# Fitting a small protein to a mostly nonpolar surface

How do you hold on to a surface that offers few charges to pair with? The target here is a SnoaL-like protein from an unclassified Streptomyces, and the site consists of short helices and loops rich in leucine, alanine, glycine and proline. A binder has to cover these nonpolar groups closely without leaving polar ones buried and unpaired.

The target sequence is: MTEPVTDPATDPVTGSEPPSSAAAVRTYHEARFRGDVATAAAQLGPGFRFRSPFLTSDSPTGHLDGLDGLLSIVTAVDLISELYAEDRATLVYDVHTASPAGIQRTAEHFHLHQGRITAITLIFDSAPWQSLMAAAGPAAALRPTVTDPTQPAARHLHLAP

The starting design, a 63-residue minibinder, is: MPGRKPEVILILWVRRRGSREPPRLVIIPIYRRDVDSPARVRELQLQYEQRGIELVGALRLPR

The predicted pose of the binder on its target:
Amino acid sequence: MTEPVTDPATDPVTGSEPPSSAAAVRTYHEARFRGDVATAAAQLGPGFRFRSPFLTSDSPTGHLDGLDGLLSIVTAVDLISELYAEDRATLVYDVHTASPAGIQRTAEHFHLHQGRITAITLIFDSAPWQSLMAAAGPAAALRPTVTDPTQPAARHLHLAP
Amino acid sequence: MPGRKPEVILILWVRRRGSREPPRLVIIPIYRRDVDSPARVRELQLQYEQRGIELVGALRLPR
């Protein structure tokens, strides 16, 4: 590398265009965080596989299910690093969340084939989420204090008069 | 739902019945504070059970 970072603006025909992985990965990253599932999914290729601390998926778009829910708590995404090679890429970024998990430093490692993403490994610290799960307990823990099968809270919700 | 902040979020942890993998996290935004969150969670739990998915835990924020 010549470090002519000073010269990326030599204009039109730089002899060193980014690998095609950059186009697919940047499009995927930006689309995913704006909620554009169709555009994000379009960057994925045959045989796509996804792995994270909470999900393994071999379906073409299974890891994008529920994206709108996740984005409802995302308040900012700060890109820290991006590295591109012919058939690989890595992004590191901070996801700011409106949740007790706070800011989630995240890395994504991508495998590509012919300009399409064929595998993603998503890496982040799962411990804050596991702590939230432990504090939450079973679904029954959300029952109202007056939830008794014979005294449904919704039926007489504090309806005085 | 671009541009709206939820009044409540439900954080759910789900897992395919019998799986040894870590539970998957699902976030459900609720845009009205007066929604009966425990009832909503029970509805979701029944829907998941029909699909062979166990609801392992749930958390309402704000509490």

All structures here come from a model, and all binding effects are predicted from them rather than measured. Each trial edits the parent, meaning the best design so far, and is compared with it. Edited positions always belong to the binder.

## The strands and their flanking loops

The first trial combines G57L and P62E. G57, in strand 3, grazes target G137, P138 and A139, while P62, in a loop, has no lasting contact. Where does this variant stand against the parent in predicted binding? Far behind. L57 reaches target M133 and E62 finds no partner, but the binder shifts and its P23 leaves M133. Leucine may need room that glycine does not, although either edit could be responsible.

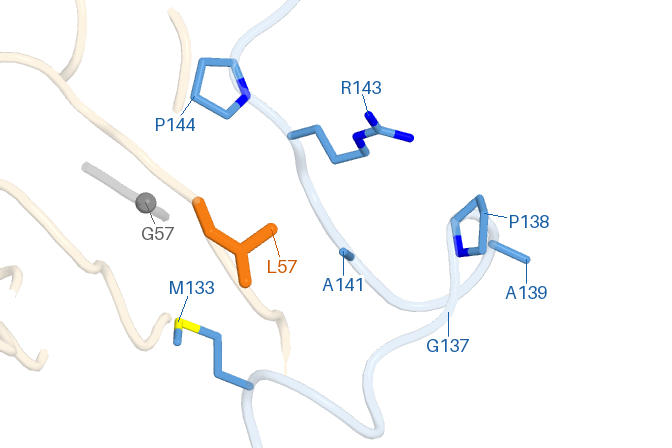
G57L is shown near target M133, G137, P138 and A139, with the old side chain gray, the new one orange and target residues blue, as in all the close-ups. Here and below, any dashes link polar atoms that lie close in one sampled model; some don't hold up in repeat predictions, and the text doesn't count them.

P22S changes a loop proline that brushes target P53 and F54. What is its impact on predicted binding strength? Essentially none, and the parent stays. The binder moves, and S22 makes no steady contact, which suggests that the proline's light touch contributes little.

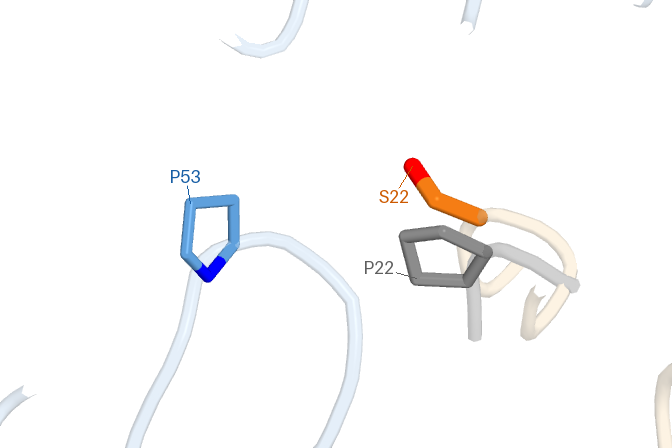
P22S is shown beside target P53.

P29N replaces a strand 2 proline that rests against target G69 and S72. Does it compromise predicted binding? Yes, severely. The model can no longer place the binder with confidence. Proline both restrains the backbone and offers a compact nonpolar ring, and a flexible, polar asparagine probably supplies neither service.

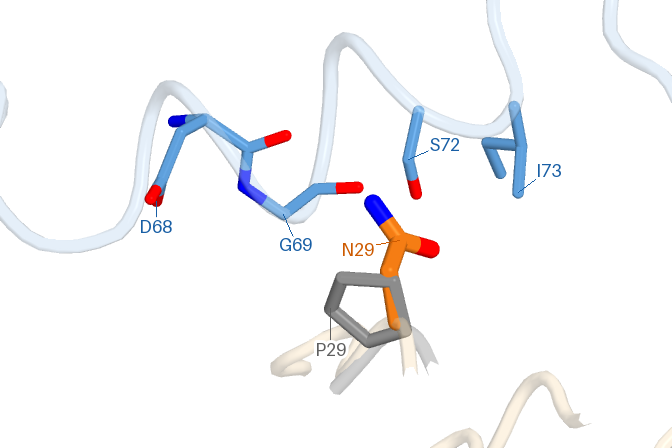
P29N is shown near target D68, G69, S72 and I73, with the variant laid onto the parent's pose.

I27T comes together with D36S. I27, in strand 2, nestles against target G69, L70 and I73, whereas the loop residue D36 has no regular partner. Might this variant be expected to bind more poorly? Yes, much more poorly, and no reliable pose emerges. Threonine keeps isoleucine's branching but is shorter and brings a hydroxyl to a greasy patch. That is a plausible cause, though D36S may contribute.

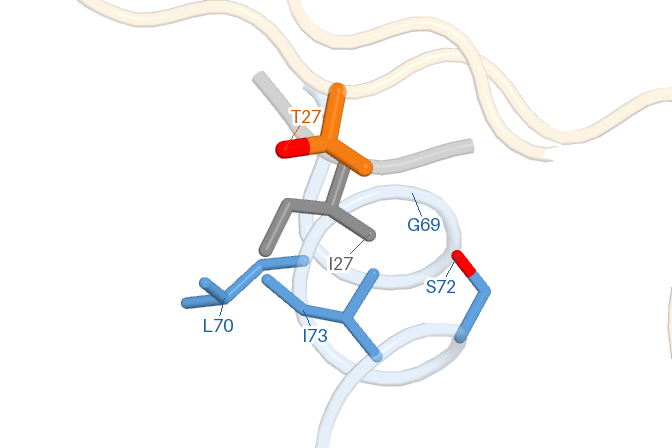
I27T is shown with target G69, L70, S72 and I73.

The next trial pairs P6S with R24N. The loop residue P6 lies against target S72, and R24, in strand 2, leans on target L55 and hydrogen-bonds to the backbone of target D65. Is predicted binding tighter, looser or the same? Looser. The binder shifts, S6 loses touch with the target, and N24 only skims target F54 and L55. Asparagine likely lacks arginine's reach, but both positions give up contacts, so the cost cannot be divided between them.

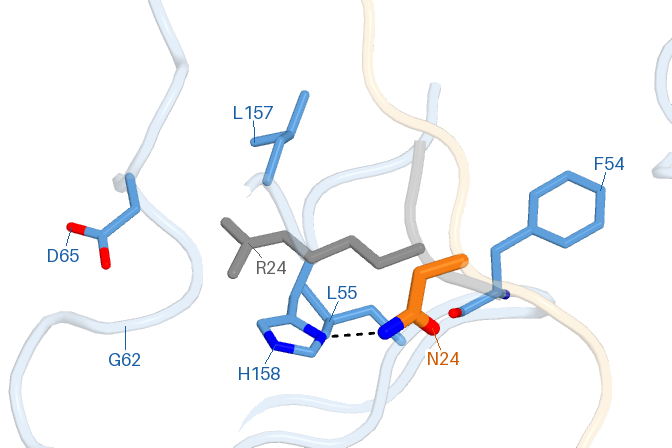
R24N is shown near target F54, L55, G62 and D65.

P29L and L59I alter the proline on target G69 and S72 and a strand 3 leucine that sits against target L132 and A136. Is this variant predicted to be a stronger or weaker binder? Much weaker, with no trustworthy placement. Both new residues are nonpolar, so greasiness alone is evidently not enough. Leucine lacks proline's ring, and isoleucine branches closer to the backbone than leucine does; either could upset the fit.

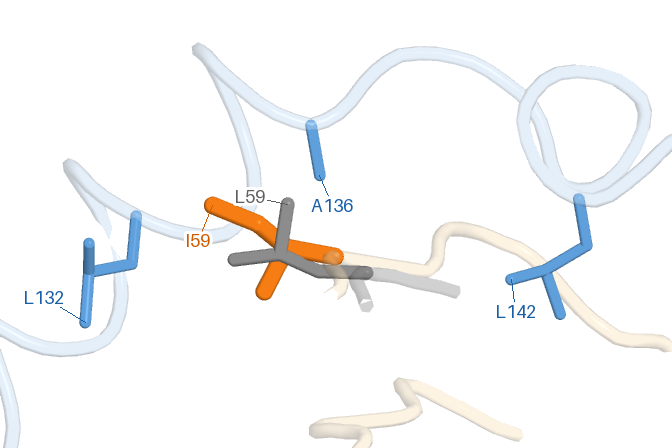
L59I is shown with target L132, A136 and L142.

P22Y and Y31K both fall in loops, where P22 grazes target P53 and F54 and Y31 grazes target S72. Where does the pair stand in predicted binding? Behind the parent. Y22 adds only a faint touch on target Q130, and K31 has no stable contact. In the shifted pose, binder L10 meets target L142, but binder P6 and P29 both come away from target S72. Loosening that edge may outweigh the gain.

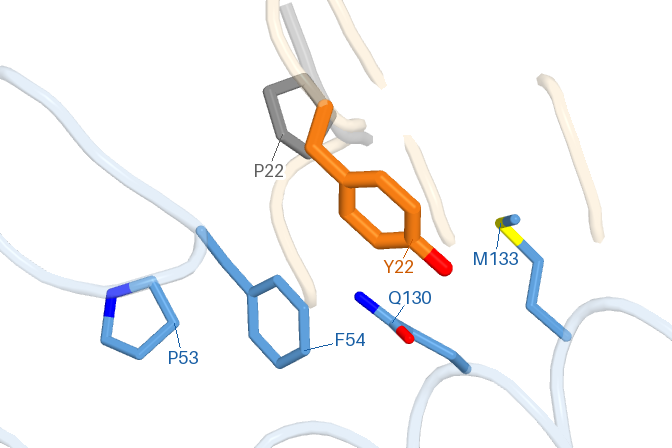
P22Y is shown near target P53, F54, Q130 and M133.

## Along strand 2 and its surroundings

W13F and I27Q change two well-seated residues: W13, in strand 1, covers target L132 and M133, and I27 covers target G69, L70 and I73. What happens to predicted binding strength? It falls steeply, and the model settles on no convincing arrangement. Phenylalanine offers less surface than tryptophan, while glutamine brings an amide to a nonpolar patch. Either could hurt, and this trial cannot separate them.

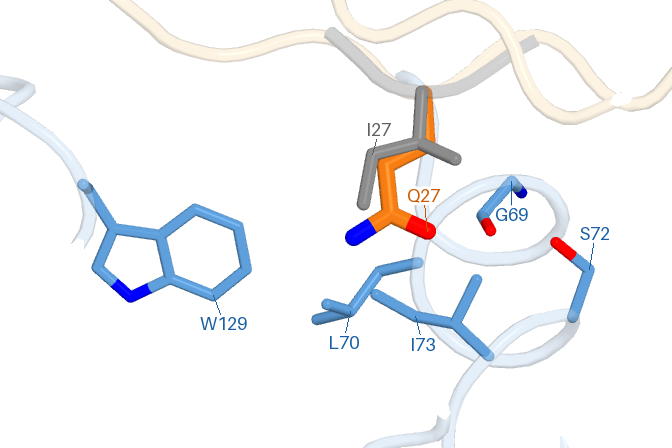
I27Q is shown with target G69, L70, I73 and W129, with the variant laid onto the parent's pose.

I27M changes the same isoleucine, this time alongside R42N, in the binder's helix, where R42 just reaches target P144. Do these edits compromise predicted binding? Yes, badly. The binder shifts, and M27 keeps target G69 and I73 but trades L70 for W129. Binder N42 and Q45 hydrogen-bond to target R143, while binder L12 and R60 meet target L142 and P144. These gains do not explain the result. Flexible methionine may anchor the strand less well than isoleucine, though R42N could also be at fault.

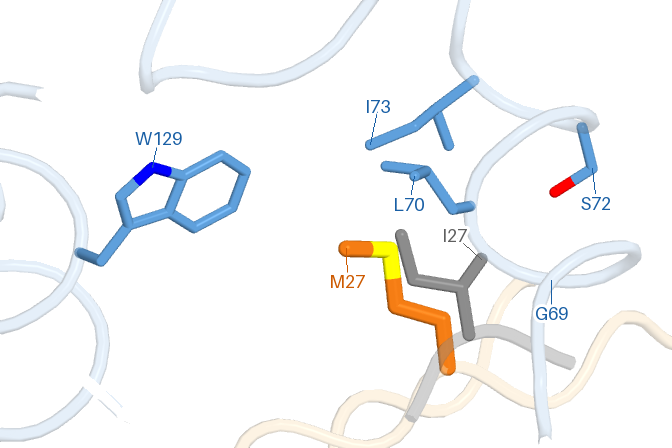
I27M is shown among target G69, L70, S72, I73 and W129.

Y31K now appears alone, replacing the loop tyrosine that lightly touches target S72. Might poorer binding be expected? Yes, it is. K31 finds no steady partner, the binder moves, and its P6 slips off target S72. This edit is therefore enough to produce a decline like the one seen with P22Y present. The tyrosine may help to organize this edge of the binder despite its slight contact.

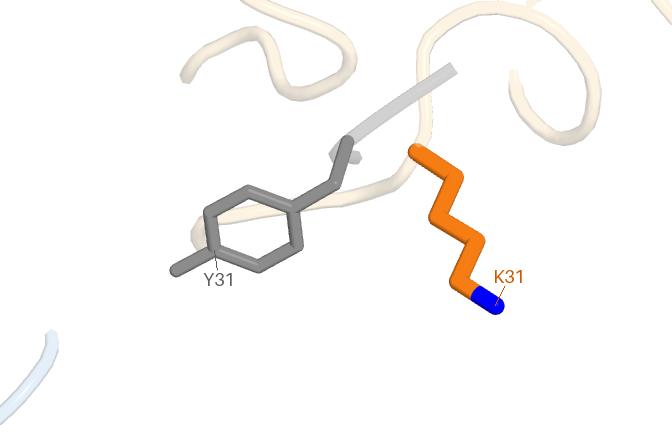
Y31K is shown with the parent laid onto the new pose and no target residue close enough to draw.

L25D replaces a strand 2 leucine that lies against target W129. Is the verdict from the model tighter, looser or the same? Looser. D25 leaves the tryptophan and merely brushes target F54. A short, charged carboxylate prefers water to an aromatic face, so the loss of nonpolar packing is the likely reason.

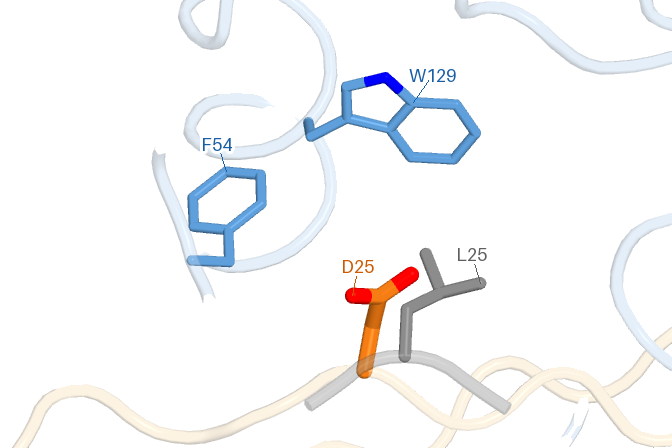
L25D is shown near target F54 and W129.

## Strand 3 and its neighbors in the sheet

I11F is combined with G57L. I11, in strand 1, only skims target W129, and G57 grazes target G137, P138 and A139. Is the variant predicted to bind more strongly or more weakly? More strongly, and it becomes the parent, carrying both edits forward. In a shifted pose, F11 presses on target L132 and L57 on target M133 and G137, although binder P6 leaves target S72. Larger nonpolar side chains seem to fill space along this target helix. Since G57L fares badly with P62E, the company it keeps appears to matter.

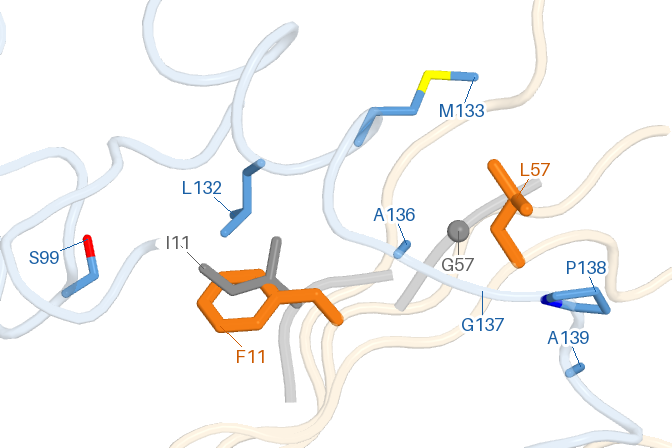
G57L and I11F are shown near target S99, L132, M133, A136 and G137.

L55E changes the binder's L55, a strand 3 residue resting on target A139. Where does this variant stand against the new parent in predicted binding? Far behind, with no dependable pose. Alanine's methyl group offers nothing to offset a charge, so glutamate probably pays for shedding water while giving up leucine's packing.

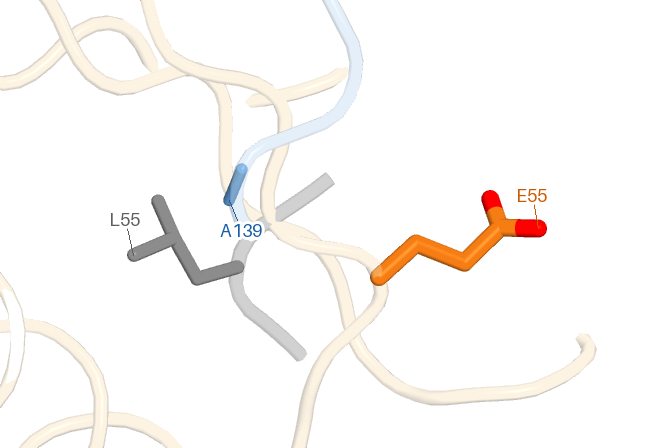
L55E is shown beside target A139, with the variant laid onto the parent's pose.

L59Y acts farther along strand 3, where L59 now contacts target L132, A135 and A136. How does it affect predicted binding strength? Strength increases, and this variant becomes the parent. Y59 keeps the same partners, while binder F11 gains target I73 and S99, and binder D36 hydrogen-bonds to the backbone of target T145. The small alanines plausibly leave room for a broad ring, which may help the rest of the binder to settle.

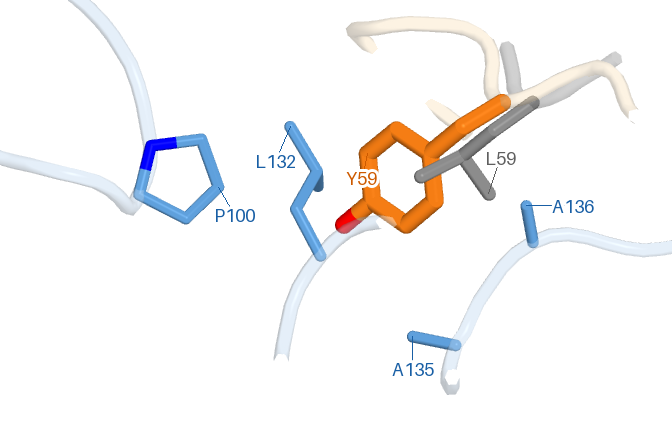
L59Y is shown with target P100, L132, A135 and A136.

V56L and L61H also lie in strand 3. V56 forms a backbone-to-backbone hydrogen bond with target A139, and L61 touches target P100. Do the edits compromise predicted binding? No, the variant roughly matches the parent, which is kept. Both interactions survive. Binder F11 swaps target I73 for W129, and binder L57 loses target A136. A backbone bond need not depend on the side chain, and a histidine ring can lie against proline, which may explain the tolerance.

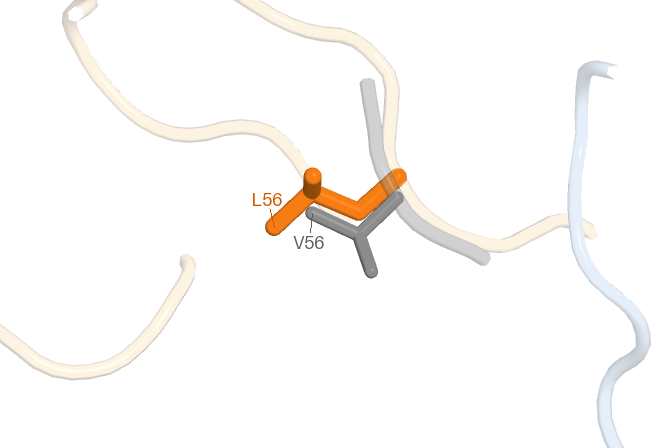
V56L is shown with no target residue near enough to draw.

P29S comes with L57Y. In this parent, P29 rests on target S72, and L57 on target M133, A136 and G137. Might the pair be expected to bind more poorly? Yes, far more poorly. S29 hydrogen-bonds to target S72, but the binder shifts, Y57 holds only target M133 and G137, and binder D36 loses its bond to the backbone of target T145. Tyrosine may be too bulky here, or serine too flexible. Whichever it is, the new hydrogen bond does not compensate.

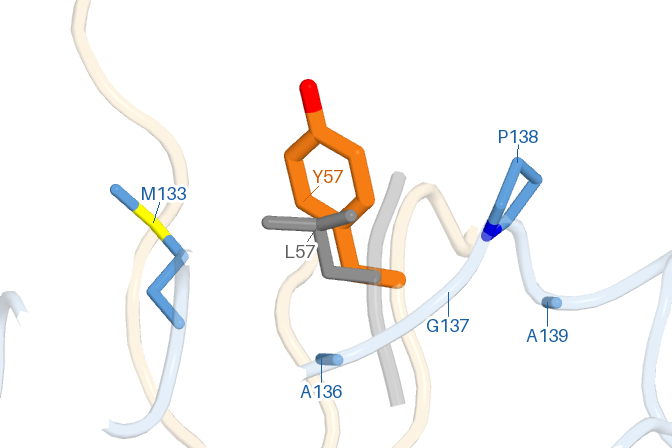
L57Y is shown near target M133, A136, G137, P138 and A139.

I27R and Y59R replace the isoleucine on target G69, L70 and I73 and the tyrosine on target L132, A135 and A136. Tighter, looser or the same, by prediction? Much looser, and the model cannot seat the binder with any certainty. Neither patch offers a countercharge, so burying arginine is probably costly, though the two edits' shares are unknown.

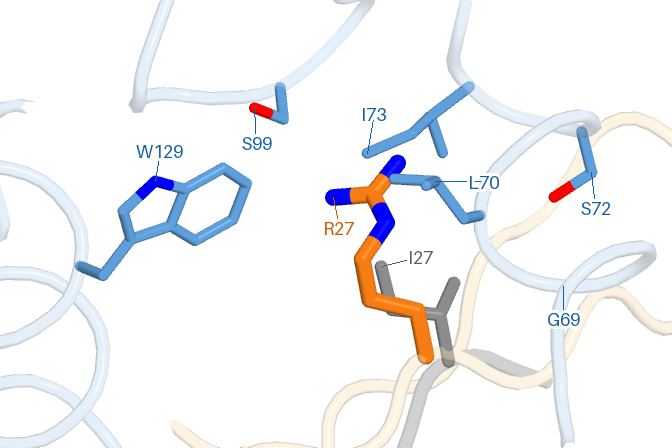
I27R is shown near target G69, L70, I73 and W129, with the variant laid onto the parent's pose.

F11I and Y59L restore two starting residues. F11 contacts target I73, S99 and L132, and Y59 contacts target L132, A135 and A136. Is the predicted result a stronger or weaker binder? Far weaker, with no credible pose. This variant is simply the starting design plus G57L. The earlier parent with F11, L57 and L59 does find a pose, which suggests that L57 needs the support of F11.

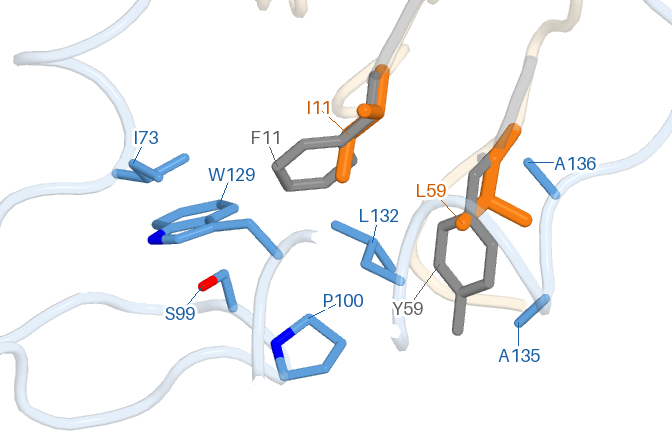
Y59L and F11I are shown among target I73, S99, L132, A135 and A136, with the variant laid onto the parent's pose.

## What this target wants from a binder

The best design overall carries I11F, G57L and L59Y. It is predicted to bind far better than the starting design, and the model is confident about its interface.

Its sequence is: MPGRKPEVILFLWVRRRGSREPPRLVIIPIYRRDVDSPARVRELQLQYEQRGIELVLAYRLPR

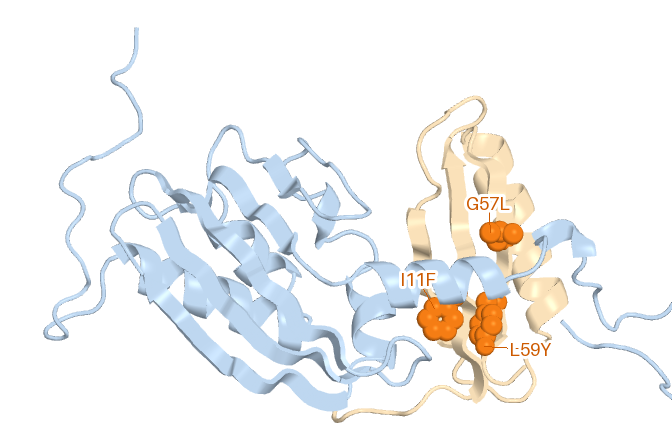
The whole final complex is shown with the target pale blue, the binder pale orange and the side chains that differ from the start as orange spheres.

The predictions favor broad nonpolar coverage of the target helix bearing L132, M133, A135 and A136. The binder provides it with aromatic rings at F11, W13 and Y59 and with leucine at 57, which helps only in combination with F11 in these trials.

Around that center, they favor keeping binder L25 on target W129, binder L55 on target A139, and binder I9, I27 and P29 along the target helix from G69 to I73. The evidence for L25, P29 and L55 comes from single edits, as does that for the tyrosine at 31. Every variant replacing I27 is predicted to bind far worse, though each carries a second edit.

Polar contacts line the edge. Binder V56 and A58 pair their backbones with target A139 and G137, binder D36 bonds to target T145, and binder R42 bonds to the backbone of target A140 and L142. Nearby, binder P38 and V41 lie against target L142.

Serine at 22, and leucine at 56 together with histidine at 61, appear to be tolerated. The predictions argue against putting charged or polar side chains on the nonpolar patches, replacing P29, or assuming that a new hydrogen bond will make up for a disturbed fit.